# Reshaping a nanobody against a BP74 N-terminal domain-containing protein

A tryptophan, with its broad indole ring, lay in a loop at the binding site of the target, a BP74 N-terminal domain-containing protein. Acidic and aromatic side chains made up much of the surface nearby. The binder was a 125-residue nanobody (VHH).

Target sequence: MEEAYFEVIDAWEDTLIIKLIDPIRIQEARDILAGRETEKTHVMGTVVKQPADYNPGWSYHLSPFSIQFFATAIEVCDGAFRDVEKYLEEVCGAFLPNCVFCPWASRLTKEVYIGDVPSDRII

Starting nanobody: EVQLVESGGGLVEAGGSLRLSCVASGLTSSKLDMAWFRQVPGQEREFVSHIRWFGGSTYYADSVKGRFTISRDNAKNAMYLQMNELKPDDTAVYYCAAVEGYPSYIREPEAYDFWGQGTQVTVSS

Structure prediction before any mutation:
Amino acid sequence: MEEAYFEVIDAWEDTLIIKLIDPIRIQEARDILAGRETEKTHVMGTVVKQPADYNPGWSYHLSPFSIQFFATAIEVCDGAFRDVEKYLEEVCGAFLPNCVFCPWASRLTKEVYIGDVPSDRII
Amino acid sequence: EVQLVESGGGLVEAGGSLRLSCVASGLTSSKLDMAWFRQVPGQEREFVSHIRWFGGSTYYADSVKGRFTISRDNAKNAMYLQMNELKPDDTAVYYCAAVEGYPSYIREPEAYDFWGQGTQVTVSS
Repeated sequence: MEEAYFEVIDAWEDTLIIKLIDPIRIQEARDILAGRETEKTHVMGTVVKQPADYNPGWSYHLSPFSIQFFATAIEVCDGAFRDVEKYLEEVCGAFLPNCVFCPWASRLTKEVYIGDVPSDRII
Repeated sequence: EVQLVESGGGLVEAGGSLRLSCVASGLTSSKLDMAWFRQVPGQEREFVSHIRWFGGSTYYADSVKGRFTISRDNAKNAMYLQMNELKPDDTAVYYCAAVEGYPSYIREPEAYDFWGQGTQVTVSS
């Protein structure tokens, strides 16, 4: 029924677009952006090793069904967006062995709309 | 270039405590992840502890959890390792290590670009 898209930034200031399809998660994301939620603000999800149209700068995306917000750093799934790209063949194996990615330095920055995603910034 | 200087090593009886310090200089950025490693002659360097610059998350080798505490003081560009309940097996040269950025593999020595000269810790029985 509902879908919404959000920009996420990491410690390297790289950006990733996530898609949310659960109204509960969409409201949680809006609460984070509004400052109403201040603890469970970090993004986690399952890596899909295929690009998504809304996220053309990366060879992967986070499964919209898997996205949650969390508070406490978890070493085994922590990392950077660029490292998932760099080591993509190792993801779900030696890197991120359960396909779960939980970049603790991740922060939501804004809600975006389809057609506003800057595809010309793919490099 | 970033330079790291360790201090605080020495001889201590089993069950005792020591506090190691690492002072960084030559910083071009405050975005340094820092770690402690240790090495016994004839063995590879062993991960001890790591502290993130972003958010201050801390990680420990299983062998030191609950006994060692890593901390940092950004105003002094310093990192510390409080070592309690020391055992003879903790005897090693302890190295301070650092890297700019946010490494995904924090337990591997190859993740770190800058290293101190080491400080000897000897735990007598």

All structures and binding effects described here were predicted by computer, and none is an experimental finding. Each mutant was made from the best design so far, the incumbent, and compared with it. Numbering is sequential along each chain and follows no antibody scheme. Mutations always refer to the binder.

## Phe54Tyr

In CDR2, Phe54 rested against the target's Trp104, Ala105 and Arg107. The Phe54Tyr mutant's predicted affinity was about the same as the incumbent's, and the starting design stayed. The tyrosine touched target Ala11, Ala105 and Arg107 and hydrogen-bonded to the arginine. That bond may have offset the loss of packing against Trp104.

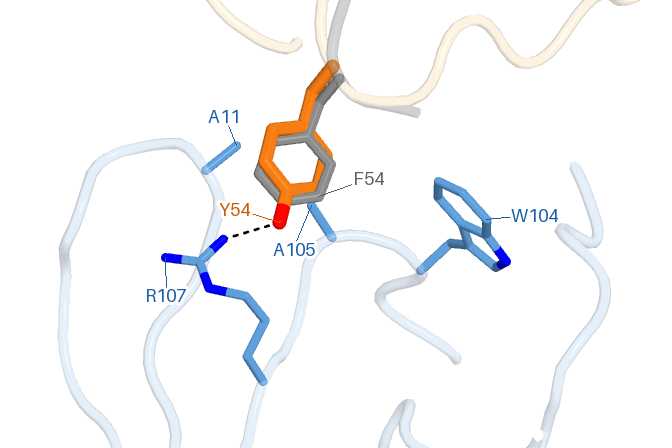
Phe54Tyr beside target Ala11, Trp104, Ala105 and Arg107, with the old side chain gray, the new one orange and target residues blue. In every panel, a dashed line is a polar contact in that particular model; a bond that most other predictions lack is treated as absent in the text.

## Tyr102Leu

Tyr102 in CDR3 contacted the target's Ala11, Asp78, Gly79 and Ala105, and hydrogen-bonded to Asp78. With leucine swapped in, the nanobody ended up a much weaker binder in the model. No reliable bound arrangement emerged. Leucine is hydrophobic but has neither a flat ring nor a hydroxyl, so it probably could not reproduce the tyrosine's fit.

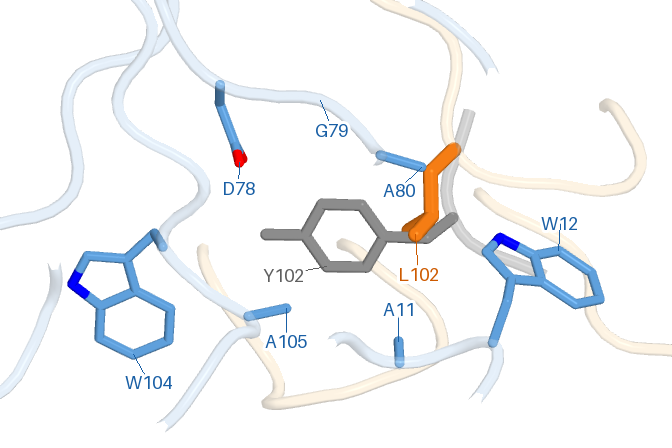
Tyr102Leu with target Ala11, Asp78, Gly79, Ala105 and their neighbors.

## Lys31Leu

Lys31 in CDR1 formed a salt bridge with Glu13, on a strand of the target. For Lys31Leu, binding was expected to decrease sharply relative to the incumbent. The mutant could not be placed with confidence. Leucine offers a carboxylate no charge to pair with, which suggested that this bridge mattered.

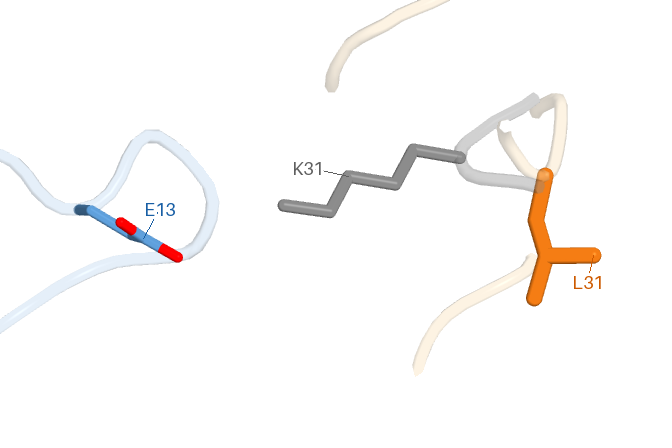
Lys31Leu, laid onto the incumbent's pose, near target Glu13.

## Ser57Tyr

Ser57 in CDR2 only grazed the target's Ala73 and Trp104. Ser57Tyr appeared detrimental to predicted binding. The new ring lay against Trp104 and hydrogen-bonded to its backbone, while binder Tyr59 gained contact with Trp104 and a hydrogen bond to target Asp78. However, binder Phe54 lost its packing on Trp104, and binder Ile106 its packing on target Glu75. The larger side chain seemed to win contacts at the expense of established ones.

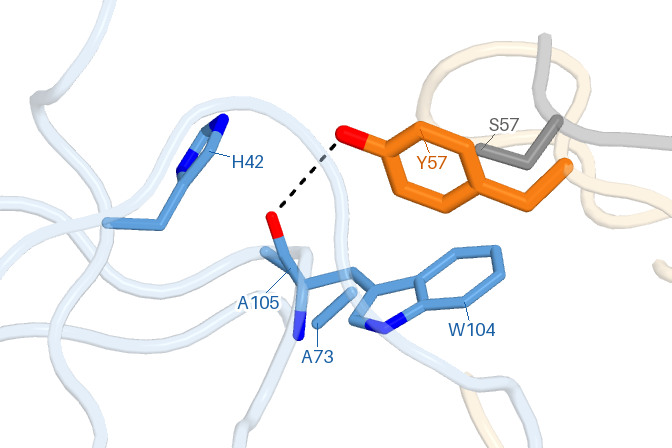
Ser57Tyr among target His42, Ala73, Trp104 and Ala105.

## Phe54Lys

This mutation put a flexible, charged chain in place of the ring lying on target Trp104, Ala105 and Arg107. As a result of Phe54Lys, computed affinity decreased. The lysine touched target Ala11 and Ala105 but brought its positive charge close to the target's Arg107. Repulsion and lost aromatic packing probably both counted, even though binder Tyr59 again bonded to target Asp78.

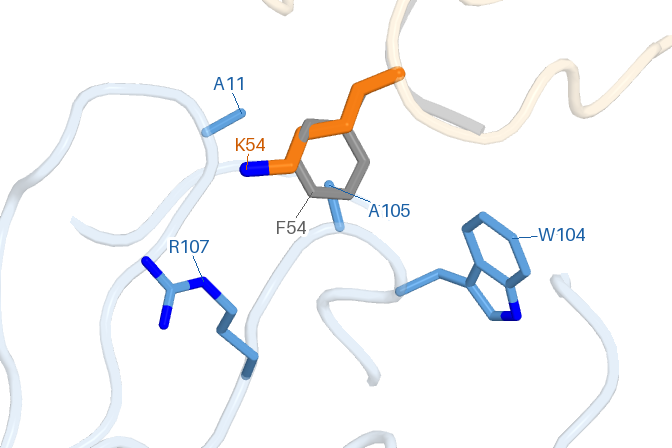
Phe54Lys beside target Ala11, Trp104, Ala105 and Arg107.

## Phe54Gly

Glycine removed the side chain that covered the same patch around target Trp104. Against the target, Phe54Gly was predicted to perform worse than the incumbent. Gly54 made no lasting contact, and binder Tyr59's bond to target Asp78 reappeared without making up the difference. With tyrosine tolerated and both lysine and glycine disfavored, the position seemed to need an aromatic ring.

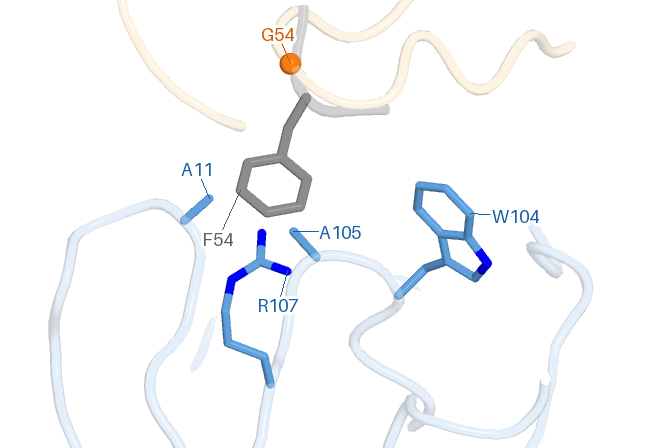
Phe54Gly with target Ala11, Trp104, Ala105 and Arg107.

## Arg107Tyr

The binder's own Arg107, in CDR3, lay against target Glu75 and formed a salt bridge with it. The Arg107Tyr mutant's modelled affinity was lower than the incumbent's. Tyrosine still touched Glu75 and hydrogen-bonded to it, but binder Ile106 lost its contact there. Binder Tyr59 gained packing on target Ala73 and a bond to Asp78. A neutral hydrogen bond was apparently a poor substitute for the charge pair.

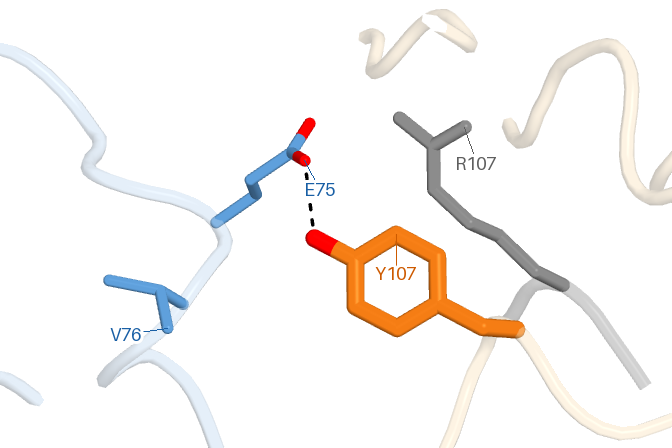
Arg107Tyr near target Glu75 and Val76.

## Gly55Phe

Gly55 in CDR2 made only glancing contact with target Trp104. Swapping in phenylalanine gave a weaker predicted binder. The model found no dependable pose, so contacts could not explain the result. A rigid, bulky ring may have been hard to accommodate at this point in the loop.

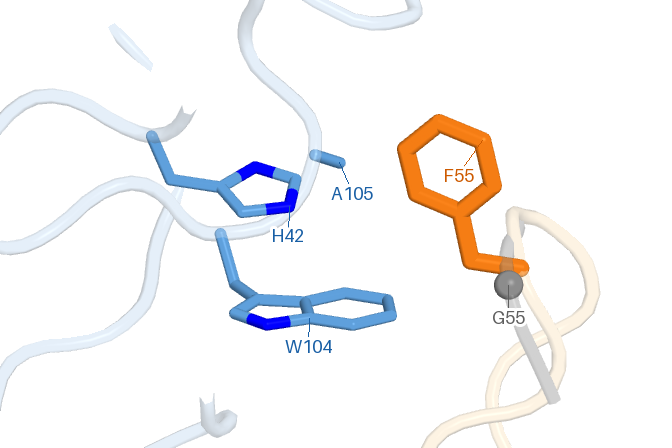
Gly55Phe near target His42, Trp104 and Ala105.

## Tyr59Arg

Tyr59 in CDR2 leaned on target Glu75. Once arginine took its place, binding was expected to fall far below the incumbent's. The bound arrangement became uncertain. Although the target's Glu75 and Asp78 were nearby, a complementary charge apparently could not replace the shape of the tyrosine.

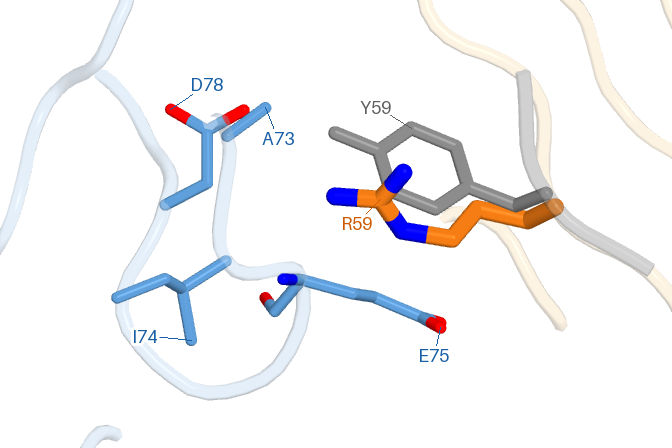
Tyr59Arg with target Ala73, Ile74, Glu75 and Asp78.

## Glu100Gln

Glu100 in CDR3 just brushed target Trp12. Glu100Gln appeared inconsequential for predicted binding, and the incumbent was retained. Glutamine made the same faint contact. Removing the negative charge probably mattered little because the side chain sat at the margin of the interface.

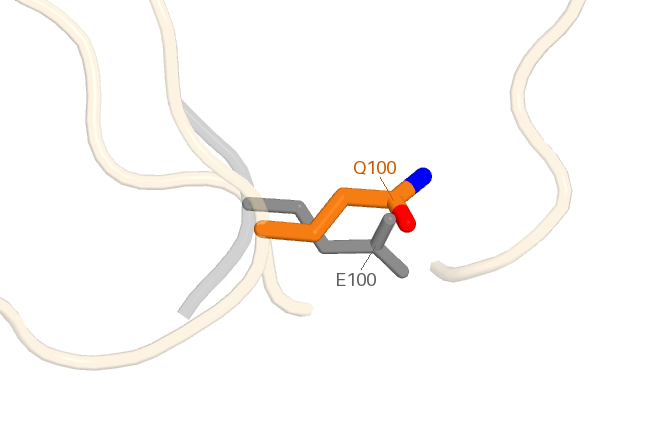
Glu100Gln, with no target residue close enough to be drawn.

## Tyr102Ser

Serine offered a hydroxyl in place of the tyrosine that spanned target Ala11, Gly79 and Ala105 and bonded to Asp78. As a result of Tyr102Ser, computed affinity dropped steeply. No convincing complex was obtained. Taken with the leucine mutant, this suggested that neither hydrophobic bulk nor a short polar group sufficed: tyrosine supplied packing and held its hydroxyl far from the backbone.

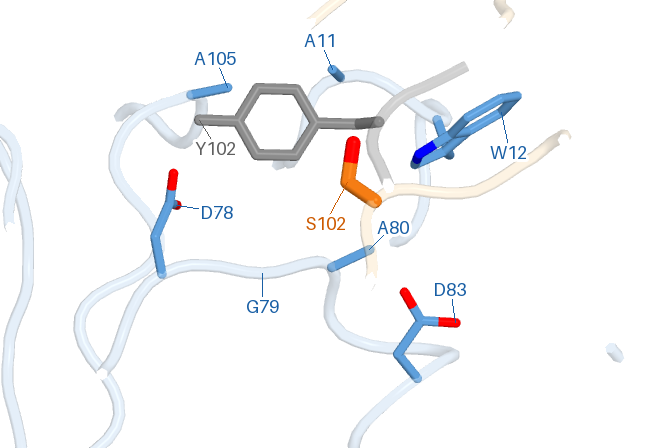
Tyr102Ser among target Ala11, Asp78, Gly79, Ala105 and nearby residues.

## Ile106Val

Ile106 in CDR3 sat against target Glu75. Ile106Val was predicted to perform worse than the incumbent. Valine, one carbon smaller, scarcely reached the glutamate, whose hydrocarbon stem can serve as a packing surface. That loss probably outweighed the hydrogen bond gained between binder Tyr59 and target Asp78.

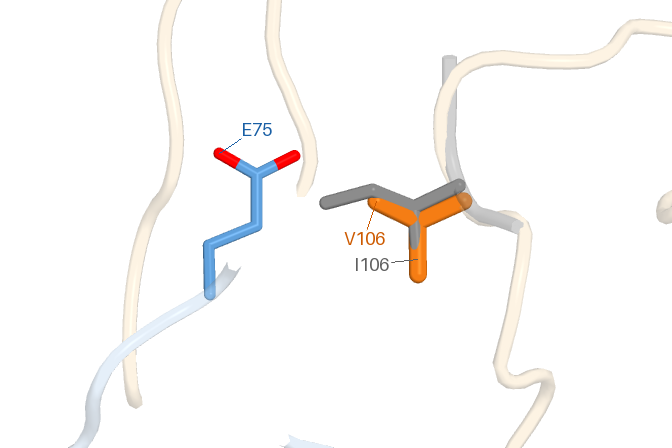
Ile106Val beside target Glu75.

## Tyr59Trp

Here a larger aromatic replaced the tyrosine resting on target Glu75. The Tyr59Trp mutant's predicted affinity was far lower than the incumbent's. As with arginine, the model could not settle on a pose. Aromatic character alone seemed insufficient, and the position may have depended on tyrosine's particular size and hydroxyl.

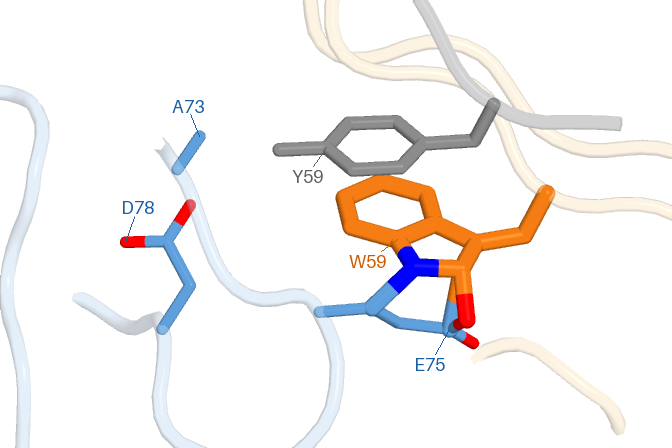
Tyr59Trp near target Ala73, Glu75 and Asp78.

## Arg52His

Arg52 in CDR2 made a salt bridge with target Asp78. With histidine swapped in, the nanobody became a far weaker binder in the prediction. Its placement on the target was unresolved. Histidine is shorter and mostly uncharged at neutral pH, so it was unlikely to sustain the bridge.

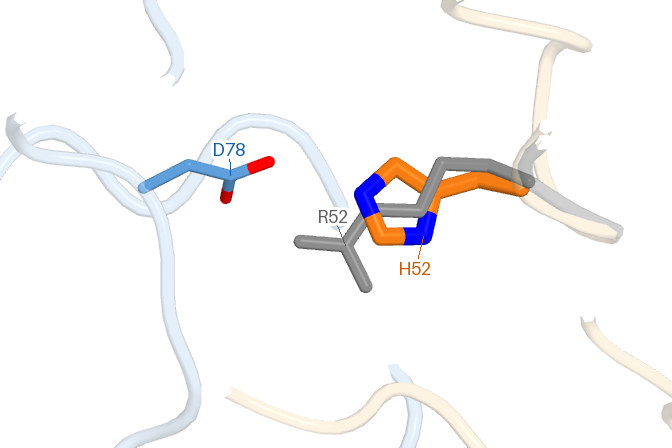
Arg52His near target Asp78.

## Gly55Gln

This mutation added a flexible polar side chain where glycine had skimmed target Trp104. With Gly55Gln, binding was expected to increase, and the mutant became the incumbent. Gln55 only lightly touched target His42 and Trp104, but binder Ser57 gained a hydrogen bond to Trp104. The benefit may have been partly indirect, with glutamine settling the loop in a way that the rigid phenylalanine could not.

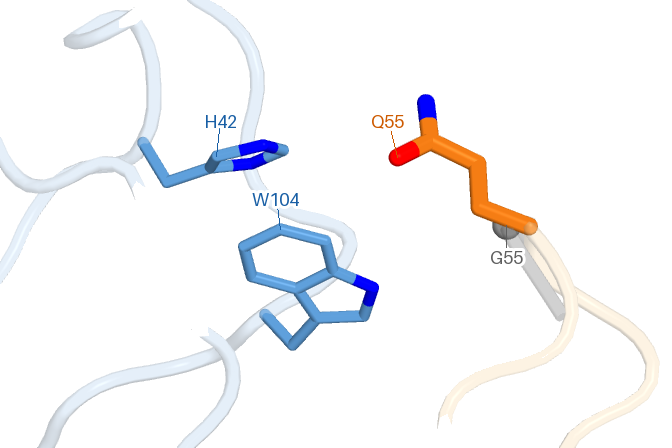
Gly55Gln beside target His42 and Trp104.

## Tyr105Phe

In the Gly55Gln incumbent, Tyr105 of CDR3 nestled against target Tyr87 and Phe95 and hydrogen-bonded to Glu90. Tyr105Phe appeared beneficial to predicted binding and was carried forward. Phenylalanine kept the aromatic contacts and gave up the bond to Glu90, while binder Tyr102 gained a backbone hydrogen bond with target Trp12. The hydroxyl was evidently dispensable, and removing it may have let the loop seat more comfortably.

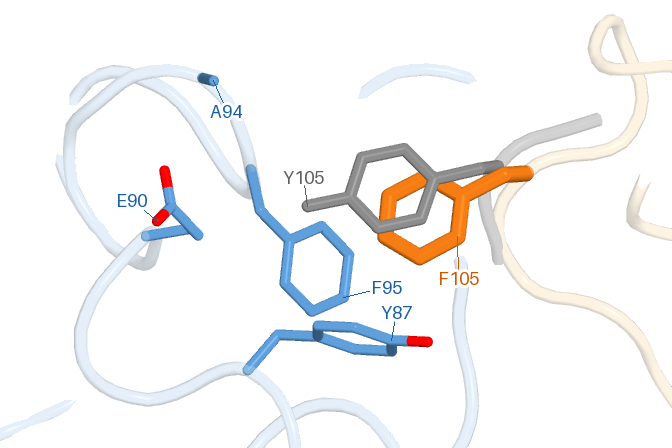
Tyr105Phe with target Tyr87, Glu90, Ala94 and Phe95.

## Arg52Lys

On the Gly55Gln+Tyr105Phe incumbent, lysine preserved the charge of the arginine paired with target Asp78. As a result of Arg52Lys, modelled affinity decreased, and the mutation was dropped. Lys52 hardly reached Asp78, although binder Gln55 gained a hydrogen bond to target Trp104. Together with the histidine mutant, this pointed to a need for arginine's length and broad guanidinium group as well as its charge.

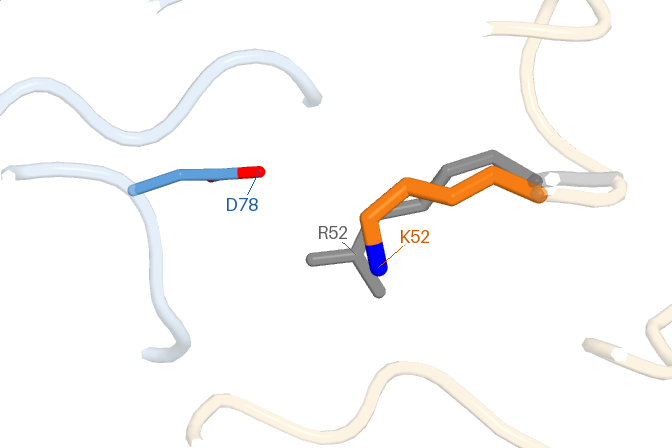
Arg52Lys near target Asp78.

## Ser57Ala

In the same incumbent, Ser57 hydrogen-bonded to target Trp104. Against the target, Ser57Ala was predicted to perform better than the incumbent, and it was kept. The alanine's methyl group settled against Trp104. Binder Phe54 gained a backbone hydrogen bond with that tryptophan while losing contact with target His42, and binder Tyr59 gained packing on target Ala73 and Ile74. Unlike tyrosine, a small nonpolar residue seemed to touch Trp104 while leaving its neighbors room.

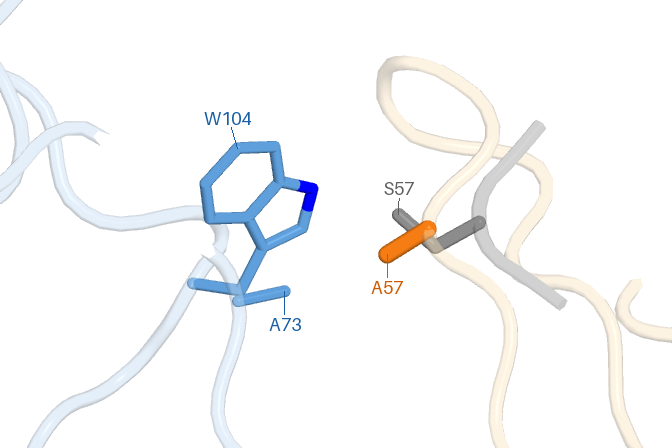
Ser57Ala beside target Ala73 and Trp104.

## The resulting design

The best design was Gly55Gln+Ser57Ala+Tyr105Phe. It was predicted to bind far better than the starting nanobody, and its interface was modelled with confidence.

Final nanobody: EVQLVESGGGLVEAGGSLRLSCVASGLTSSKLDMAWFRQVPGQEREFVSHIRWFQGATYYADSVKGRFTISRDNAKNAMYLQMNELKPDDTAVYYCAAVEGYPSFIREPEAYDFWGQGTQVTVSS

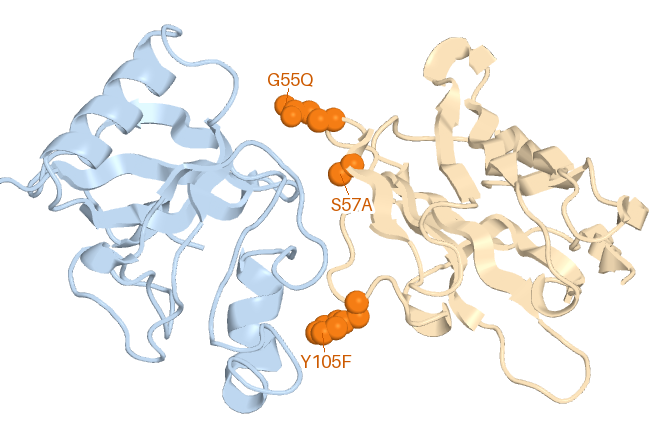
The whole final complex, with the target pale blue, the binder pale orange and the side chains that differ from the start as orange spheres.

## What the predictions favored for this target

The predictions favored a positive partner for each of three acidic target residues: binder Lys31 for Glu13, Arg52 for Asp78 and Arg107 for Glu75. At position 52, even lysine fell short. Binder Tyr102 and Tyr59, both hydrogen-bonded to target Asp78 in the final model, tolerated none of the replacements tried, and isoleucine was preferred to valine at 106.

Around target Trp104, the favored binder residues were an aromatic at 54, a small alanine at 57 and a glutamine at 55, which finally bonded to target His42. Phenylalanine at binder position 105 suited the target's Tyr87 and Phe95. Binder Trp53, against target Ala11, and Ser104, bonded to target Ala80 and Asp83, also belonged to the interface but were never varied.

The changes to avoid were large rings at 55 or 57, a positive charge at 54 facing the target's Arg107, and any loss of the salt bridges or of the tyrosines at 59 and 102. An added hydrogen bond was no guarantee of better predicted binding. The favored mutations refined the fit while leaving those central contacts in place.